Researcher: The target is an acetyltransferase from Rhodobacterales: MSAPAAPGQPVLTYRPLGPADAPRLHEIGSDWAVVRQLGGWPWPPDRAFTESRSKPYEGGEGFVWGVFEGGRLVGSVGVTRREIGYMFDLADRGRGIARAAVDAAIGFAFASWDWPEIRATTWADNPASARVLARAGFVHWSTRYERSKARRLPVLLHRHRLTRARWEAGR

The starting antibody Fv, with its heavy (H:) and light (L:) chains each numbered sequentially, is: VH: EVKLQESGGGLVQPGGSMKLSCVASGFDIYFAFLSWVRQSPEKGLEWVAEIKPKAVKYATHYAESVKGKFIISRDDSKSRLYLQMNSLRAEDTGIYYCVLNDYVYRYFAYWGQGTSVTVSS VL: DIQLTQSPAFMAASPGEKVTITCSVSSSVSTRYFHWYQQKSETSPKPWIYGASKLASGVPVRFSGSGSGTSYSLTISSMEAEDAATYYCQQSTFPPYTFGGGTKLEIK

Backbone model:
Amino acid sequence: MSAPAAPGQPVLTYRPLGPADAPRLHEIGSDWAVVRQLGGWPWPPDRAFTESRSKPYEGGEGFVWGVFEGGRLVGSVGVTRREIGYMFDLADRGRGIARAAVDAAIGFAFASWDWPEIRATTWADNPASARVLARAGFVHWSTRYERSKARRLPVLLHRHRLTRARWEAGR
Amino acid sequence: EVKLQESGGGLVQPGGSMKLSCVASGFDIYFAFLSWVRQSPEKGLEWVAEIKPKAVKYATHYAESVKGKFIISRDDSKSRLYLQMNSLRAEDTGIYYCVLNDYVYRYFAYWGQGTSVTVSS
Amino acid sequence: DIQLTQSPAFMAASPGEKVTITCSVSSSVSTRYFHWYQQKSETSPKPWIYGASKLASGVPVRFSGSGSGTSYSLTISSMEAEDAATYYCQQSTFPPYTFGGGTKLEIK
């Protein structure tokens, strides 16, 4: 499933995750450099957890997509409980994939529901993710200590938000 | 290549009913925001209804002029969009277009050729 | 409902003339959700300009769009015969999504 791509952007496809995606998703979720920057993923890697996430999102409002390049799963992006989250294979960083996926997810979320805003969080030692969010129009508005699930210690967490009005104005 | 093809139009008496169909191809229906738009000499272009993707539980939205008498629906397994039109009146006469919406800018990105509906006694 | 009023309803232009078509909106709408369509006789409308100023695929660069709030315009820098058509403005900020009445543009 393709969103229209601008010239010079990666060609990505998106679909709900399914059980066949679990091995590849687990590979991505077995990299400490990836998982330490997530809020909801366990460490050490837990295959049962990955399998629980390798199915279509069935909650209330919201969605989770697998992100594919050339048919290969490179990560996931979703907006659930009005908060965007994403994870990507470390090997695929630096090519604009996260930015394209975040932009696609935000657009779909605001088109699908009447939410006044979307929230996001980043650990303070993850400036790359903060830059992705800033370029998508998110504004950092607070920072607090939060316990990291994966790191099992308090870490500074930046909280970001993107209002519908700001997104509609151009970012 | 996106293709949309409408069918099911024709002549109908006031108070009658009609069901329009549209076959869609060339895009992933899972993400599709789909609309009906109609056109008449008297009223010009009018958006009629929208149906949202499965992820949004196929939520629907109608123009006030058709609310309560038209029903938009879709069957993703057949790549089809429908418009059930009930209690038809002369003001519903026009060309009905099947439309794939752009969801980022909310414009009507791809249009079918249209099917003609005439409500006349 | 948001009403869009196009001006002029009809105009003719010679090859090479600058053409400006305006659309007045009854309440402020977002530039992101303001659009123009071109329709030629016996065909369906085509997206022409979206997000107030962005050209749809295949639209010649002599076309441009501008505006904000309640006032929008479509401009052809140099009229060509193929530009003769009816142009419609449209907003999708607030349901019901509404169109202008059209501007029929002919070549002299």
């Amino acid at each position: 499933m393709s969103a229209p791509a601008a010239p010079g952007q990666p060609v990505l496809t998106y679909r709900p995750l399914g059980p066949a995606d679990a091995p590849r998703l687990h590979e991505i979720g077995s990299d400490w450099a990836v998982v330490r920057q997530l809020g909801g993923w366990p460490w050490p890697p837990d295959r049962a957890f990955t399998e629980s996430r390798s199915k279509p999102y069935e909650g209330g409002e919201g969605f989770v997509w697998g992100v594919f390049e050339g048919g290969r799963l490179v990560g996931s992006v979703g907006v659930t409980r009005r908060e965007i989250g994403y994870m990507f294979d470390l090997a695929d960083r630096g090519r604009g994939i996260a930015r394209a996926a975040v932009d696609a997810a935000i657009g779909f979320a605001f088109a699908s529901w009447d939410w006044p805003e979307i929230r996001a969080t980043t650990w303070a030692d993850n400036p790359a993710s903060a830059r992705v969010l800033a370029r998508a129009g998110f504004v950092h508005w607070s920072t607090r200590y939060e316990r990291s699930k994966a790191r099992r210690l308090p870490v500074l967490l930046h909280r970001h938000r993107l209002t519908r009005a700001r997104w509609e104005a151009g970012r | 290549e996106v293709k949309l093809q409408e069918s099911g139009g024709g002549l109908v008496q006031p108070g009658g009913s009609m069901k329009l169909s549209c076959v869609a191809s060339g895009f992933d229906i899972y993400f599709a925001f789909l609309s009906w738009v109609r056109q008449s000499p008297e009223k010009g272009l009018e958006w009629v209804a929208e149906i949202k993707p499965k992820a949004v539980k196929y939520a629907t939205h109608y123009a006030e002029s058709v609310k309560g008498k038209f029903i938009i629906s879709r069957d993703d397994s057949k790549s089809r969009l429908y418009l059930q039109m009930n209690s038809l009146r002369a003001e519903d006469t026009g060309i009905y277009y099947c439309v794939l919406n752009d969801y980022v800018y909310r414009y009507f990105a791809y249009w079918g050729q249209g099917t003609s509906v005439t409500v006349s006694s | 409902d948001i009403q869009l009023t196009q001006s002029p309803a009809f105009m003719a232009a010679s090859p090479g003339e600058k053409v400006t078509i305006t659309c007045s909106v009854s309440s402020s709408v977002s530039t992101r959700y303001f659009h123009w369509y071109q329709q030629k006789s016996e065909t369906s409308p085509k997206p022409w300009i979206y997000g107030a100023s962005k050209l749809a695929s295949g639209v010649p660069v002599r076309f441009s769009g501008s505006g904000s709030g309640t006032s929008y315009s479509l401009t052809i820098s140099s009229m060509e015969a193929e530009d003769a058509a009816t142009y419609y403005c449209q907003q999708s900020t607030f349901p019901p999504y509404t169109f202008g009445g059209g501007t029929k543009l002919e070549i002299k």

Modeller: Every structure and outcome here is a computed prediction, not a laboratory measurement.

Researcher: Tell me whether H:D28→W leaves the binder binding better or worse than the starting design.

Modeller: Worse, by prediction. In CDR-H1, H:D28 only grazes the target's M1, while tryptophan rests against R15; residues without a prefix are always the target's. H:F31 also gains P16, so the contacts don't explain the decline.

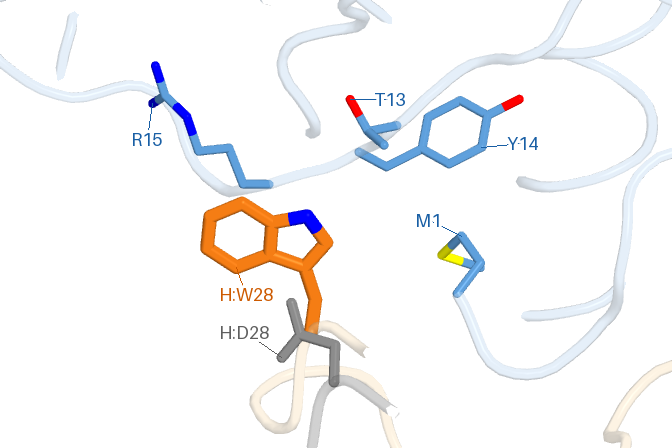
H:D28→W near target M1 and R15, with the old side chain gray, the new one orange and target residues blue. Here and below, any dashes link polar atoms that lie close in one sampled model; the text counts only contacts that most of the models share.

Researcher: Does H:A55→G with H:V104→T hurt binding?

Modeller: No, predicted binding is essentially unchanged. In CDR-H2, glycine gives up alanine's contact with F108 and just brushes W113. In CDR-H3, valine skims W167, and threonine skims several more residues without settling on any. Neither original side chain seems critical here, and the starting design remains the running best.

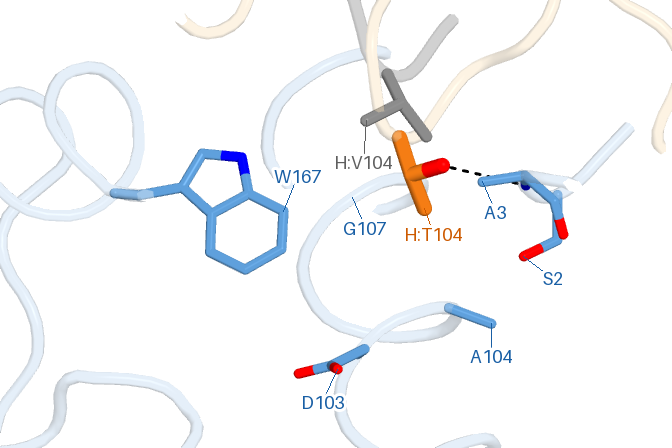
H:V104→T with target D103, A104, G107 and W167.

Researcher: Say we engineer H:F31→W into the binder. Gain, loss, or no real change?

Modeller: A predicted gain. This CDR-H1 residue keeps W65 and F108 while trading M1 and Y14 for P16 and F63. The larger ring plausibly covers this aromatic patch more fully. Elsewhere, H:D102 gains a hydrogen bond to the A3 backbone. This variant becomes the running best.

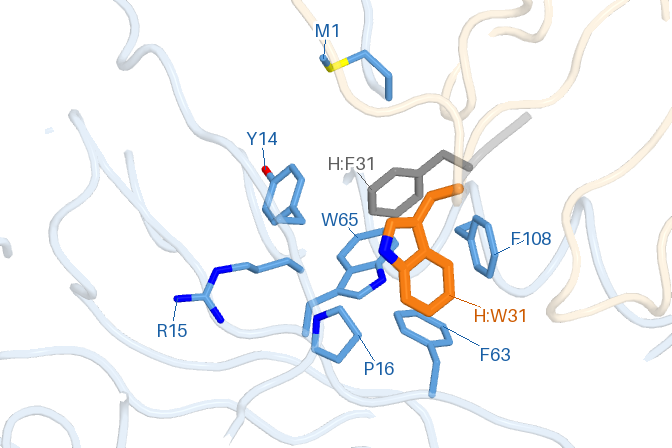
H:F31→W with target P16, F63, W65 and F108.

Researcher: Is the H:Y103→V variant better, worse, or the same as the running best?

Modeller: About the same, as modelled. The CDR-H3 tyrosine hydrogen-bonds to the M1 backbone and lies against M1, W65, G107 and F108. Valine keeps the last two and adds A111, suggesting that a small nonpolar group suffices against this helix. The replacement isn't kept at this step.

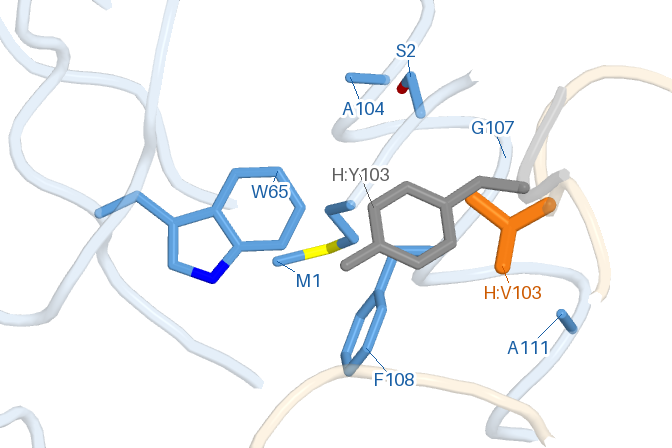
H:Y103→V with target M1, W65, G107, F108 and A111.

Researcher: Report the expected binding outcome of H:V56→P with L:S30→F.

Modeller: Likely improved. Proline in CDR-H2 touches S112 just as valine does. In CDR-L1, phenylalanine gives up serine's hydrogen bond to E168 but lies across both E168 and A169, while H:R106 gains a salt bridge to E168. Broader packing or a stiffer loop could help, but the two replacements can't be separated. Both enter the running best.

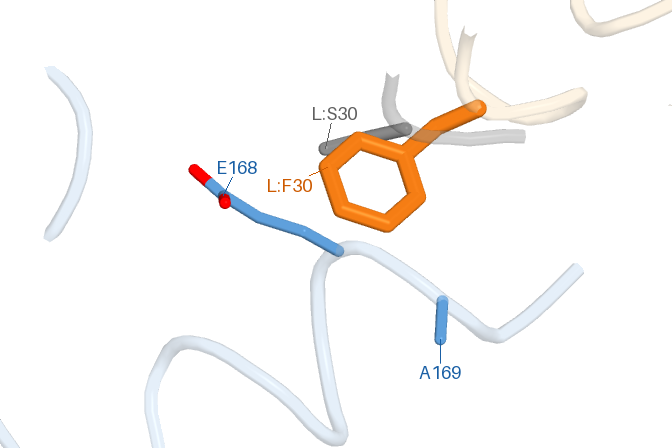
L:S30→F with target E168 and A169.

Researcher: Tell me whether H:A55→Y with L:R32→S leaves binding better or worse.

Modeller: Far worse, by prediction. H:A55 sits against F108 and W113, whereas tyrosine reaches P16, F63 and F108. In CDR-L1, L:R32 leans on W167 and hydrogen-bonds to its backbone; serine loses both interactions and bonds to R171 instead. The binder also shifts on the target. Added bulk or the lost arginine could be responsible, and neither replacement is kept.

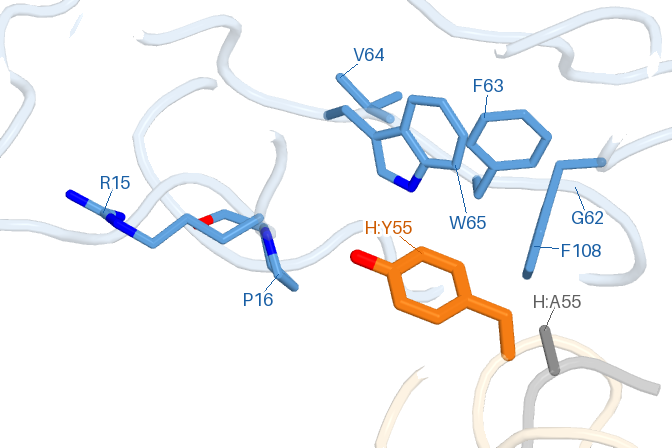
H:A55→Y with target P16, F63 and F108.

Researcher: Does H:W31→F with H:Y103→V hurt binding?

Modeller: No, it is predicted to help. The restored phenylalanine holds P16, W65 and F108, exchanging F63 for R15. Valine retains only G107 and F108 from tyrosine's broader footprint, and H:D28 gains a backbone hydrogen bond with M1. Earlier steps favor tryptophan and find valine neutral, so these effects apparently depend on the surrounding residues. The running best now carries H:P56, H:V103 and L:F30, with H:F31 back in place.

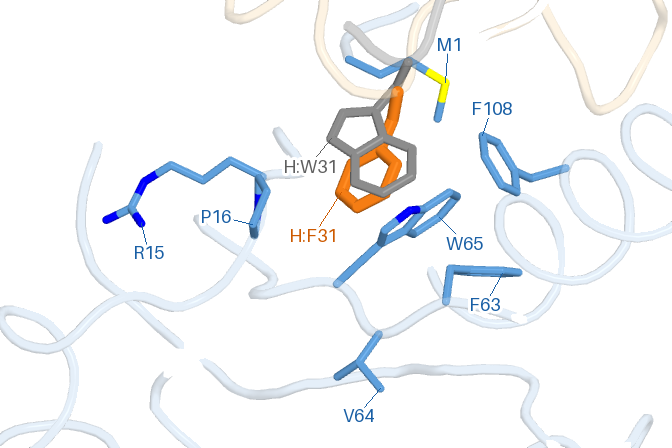
H:W31→F with target R15, P16, F63, W65 and F108.

Researcher: Say we introduce H:F31→I and L:R32→K. Gain, loss, or no real change?

Modeller: No real change is predicted. Isoleucine keeps W65 and picks up Y14, leaving R15, P16 and F108. Lysine preserves both of arginine's interactions with W167 and also touches E168, so another long, positively charged hydrogen-bond donor seems able to serve. The running best stands.

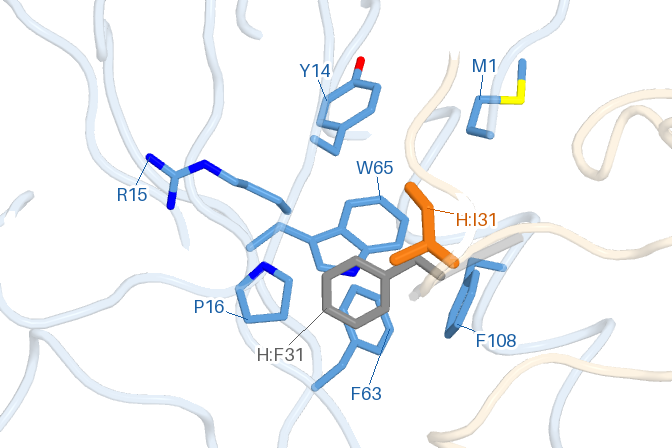
H:F31→I with target Y14, P16, W65 and F108.

Researcher: Is the variant with H:Y30→N and H:Y105→R better, worse, or the same?

Modeller: Worse, as modelled. In CDR-H1, H:Y30 rests on P16, while asparagine finds no steady partner. H:Y105 in CDR-H3 only grazes R171, and arginine only grazes A3 and P4. H:V103 also slips from G107 and F108 to A111. Losing the ring against proline is a plausible cost, though this step doesn't isolate it. Both are dropped.

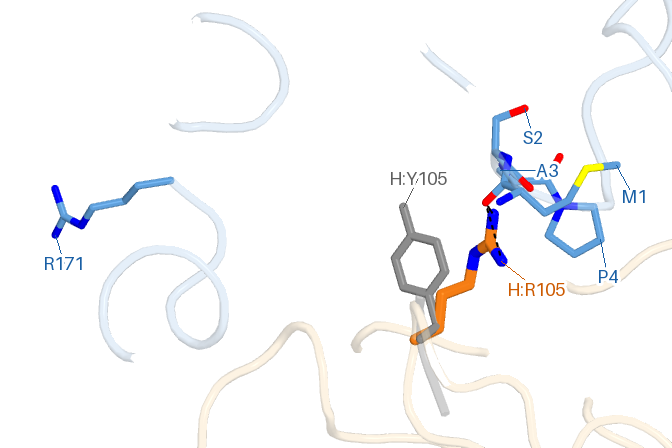
H:Y105→R with target A3, P4 and R171.

Researcher: Report the expected outcome of H:Y107→H with L:T31→N.

Modeller: Likely comparable to the running best, which stays. The CDR-H3 replacement swaps a faint contact with P4 for one with A3. In CDR-L1, asparagine loses threonine's hydrogen bond to R171, and the bond from L:S53 to R171 goes too. These bonds to the end of the target chain appear dispensable.

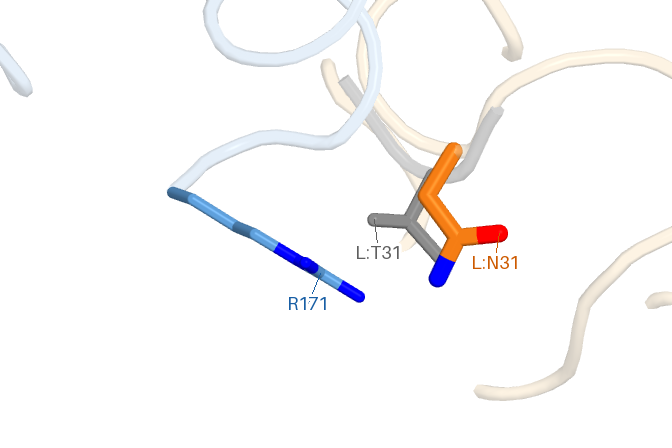
L:T31→N with target R171.

Researcher: Tell me whether H:P53→E with L:R32→S leaves binding better or worse.

Modeller: Far worse, by prediction, so neither is kept. In the running best, H:P53 in CDR-H2 sits against F108 and L:R32 holds W167. The variant can't be placed reliably, so its contacts are unknown. A charge beside a nonpolar ring could be costly, as could shortening the arginine.

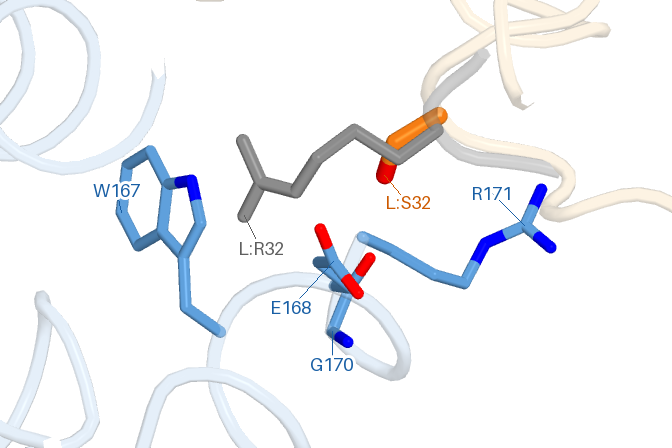
L:R32→S, overlaid on the earlier design's pose, with target W167, E168 and R171.

Researcher: Does H:F33→Y with L:R32→S hurt binding?

Modeller: Yes, it hurts predicted binding badly. H:F33 in CDR-H1 nestles against F108, A111 and S112, where an extra hydroxyl might not fit. But the variant has no dependable binding geometry, and it shares L:R32→S with two other large losses, so tyrosine can't be singled out. The running best is unchanged.

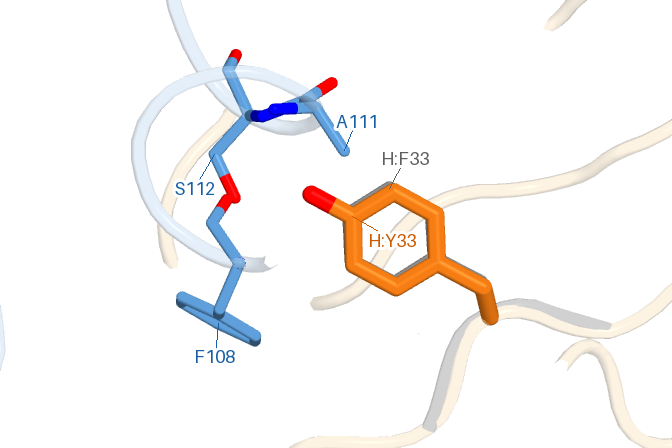
H:F33→Y, overlaid on the earlier design's pose, with target F108, A111 and S112.

Researcher: Say we engineer in H:A55→N and L:R32→M. Gain, loss, or no real change?

Modeller: A large predicted loss. Asparagine keeps W113 and hydrogen-bonds to the backbone of G60 and G62, but leaves F108. Methionine lies along W167, E168 and R171, yet its side chain cannot donate arginine's hydrogen bond. The new contacts apparently don't repay what one or both replacements remove, and neither is carried forward.

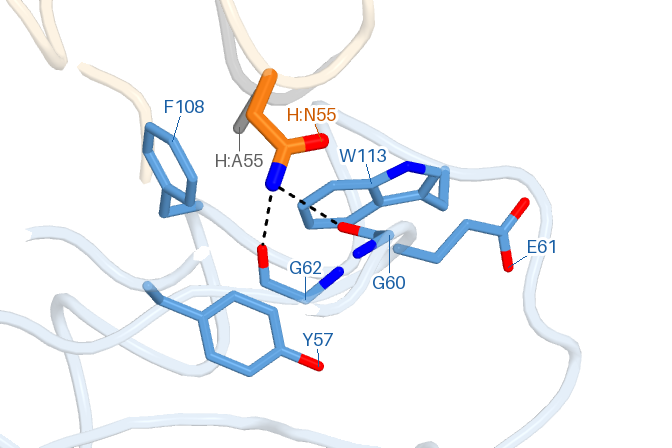
H:A55→N with target G60, G62, F108 and W113.

Researcher: Is H:P56→V with H:V103→L better, worse, or the same as the running best?

Modeller: About the same, as computed. Valine meets S112 as proline does. Leucine keeps F108 and trades G107 for M1, W65 and A104, with no evident net benefit. Both positions seem to accept different nonpolar shapes, and the running best stays.

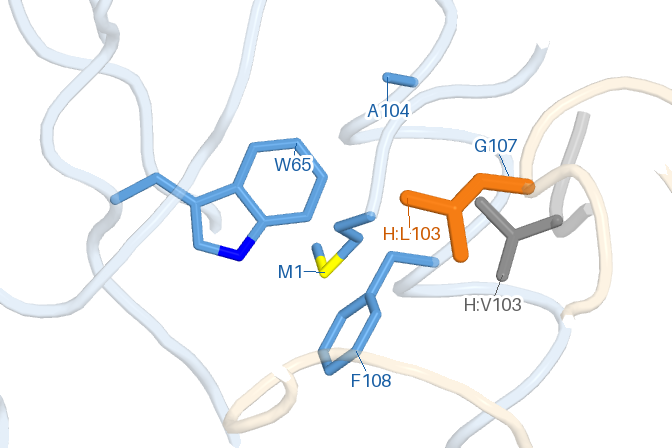
H:V103→L with target M1, W65, A104, G107 and F108.

Researcher: Report the expected outcome of H:P53→M with L:R32→I.

Modeller: Likely impaired, and severely. No trustworthy pose emerges to show what becomes of proline's contact with F108 or arginine's with W167. Methionine may loosen the loop, and isoleucine has no side-chain donor, but their shares of the loss are unknown. Both are discarded.

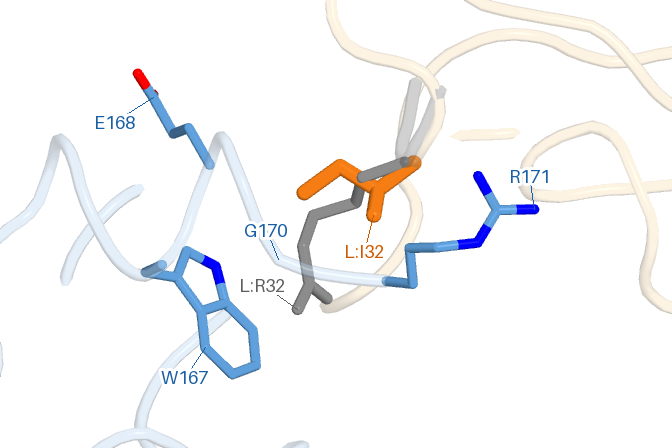
L:R32→I, overlaid on the earlier design's pose, with target W167, E168 and R171.

Researcher: Tell me whether L:R32→L alone leaves binding better or worse.

Modeller: Worse, by prediction. Leucine touches E168 and R171 but loses both the packing and the backbone hydrogen bond at W167. The binder shifts, with H:F31 leaving P16 and H:V103 leaving G107. This step isolates the position and suggests that arginine helps hold the whole binder in place. It stays.

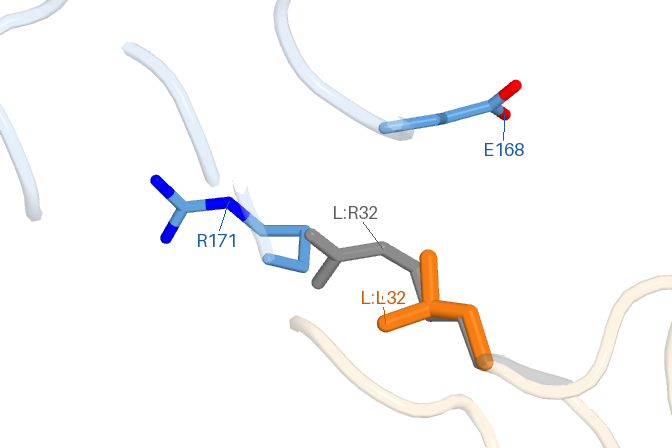
L:R32→L with target E168 and R171, the old binder overlaid on the new pose.

Researcher: Does H:F31→L with H:V103→T hurt binding?

Modeller: No, predicted binding is essentially unchanged. Leucine keeps W65 and F108, exchanging R15 and P16 for Y14. Threonine touches A111 in place of valine's G107 and F108. H:R106 gains a salt bridge to E168, which may offset the reduced packing. Neither replacement is adopted.

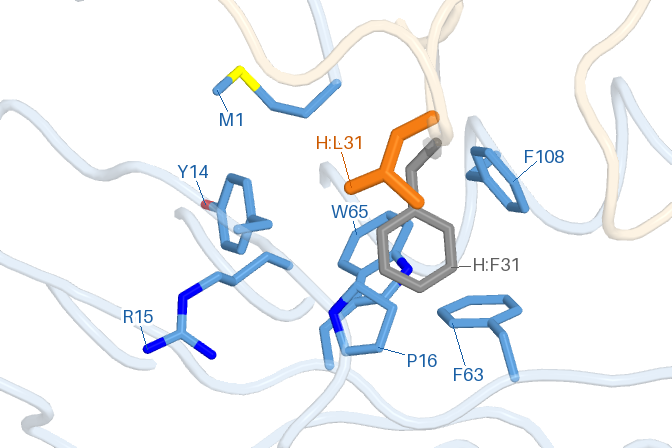
H:F31→L with target Y14, P16, W65 and F108.

Researcher: Which design is best overall?

Modeller: The one carrying H:V56→P, H:Y103→V and L:S30→F. It has a confidently modelled interface and is predicted to bind far better than the start. Its sequence is: VH: EVKLQESGGGLVQPGGSMKLSCVASGFDIYFAFLSWVRQSPEKGLEWVAEIKPKAPKYATHYAESVKGKFIISRDDSKSRLYLQMNSLRAEDTGIYYCVLNDVVYRYFAYWGQGTSVTVSS VL: DIQLTQSPAFMAASPGEKVTITCSVSSSVFTRYFHWYQQKSETSPKPWIYGASKLASGVPVRFSGSGSGTSYSLTISSMEAEDAATYYCQQSTFPPYTFGGGTKLEIK

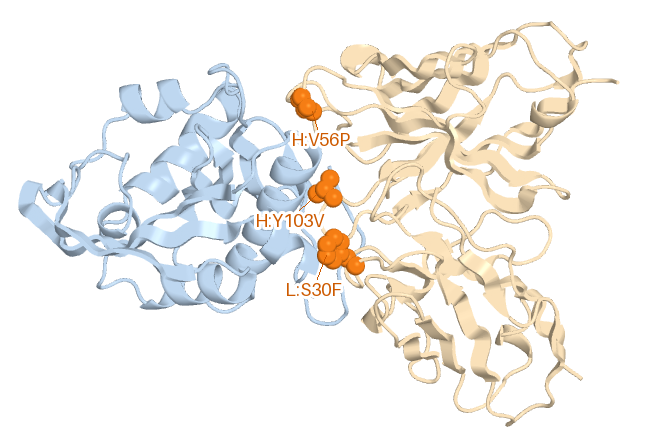
The whole final complex, with the target pale blue, the binder pale orange and side chains that differ from the start as orange spheres.

Researcher: What does this target want from a binder?

Modeller: The predictions favor nonpolar coverage around target F108, supplied by H:F31, H:F33, H:P53, H:A55 and H:V103, with H:Y30 against P16 and H:P56 against S112. Positions H:31 and H:103 tolerate several aromatic or aliphatic shapes, and bigger isn't reliably better.

At the target's C-terminal helix, they favor a long, positive donor at L:32 that reaches the W167 backbone, either arginine or apparently lysine. A ring at L:30 across E168 and A169 also looks suitable, although its gain comes paired with H:P56.

They disfavor uncharged replacements at L:32, tryptophan at H:28, and H:N30 combined with H:R105. Keeping H:F33, H:P53 and a small residue at H:55 is prudent but less certain, because every loss involving those positions also removes L:R32.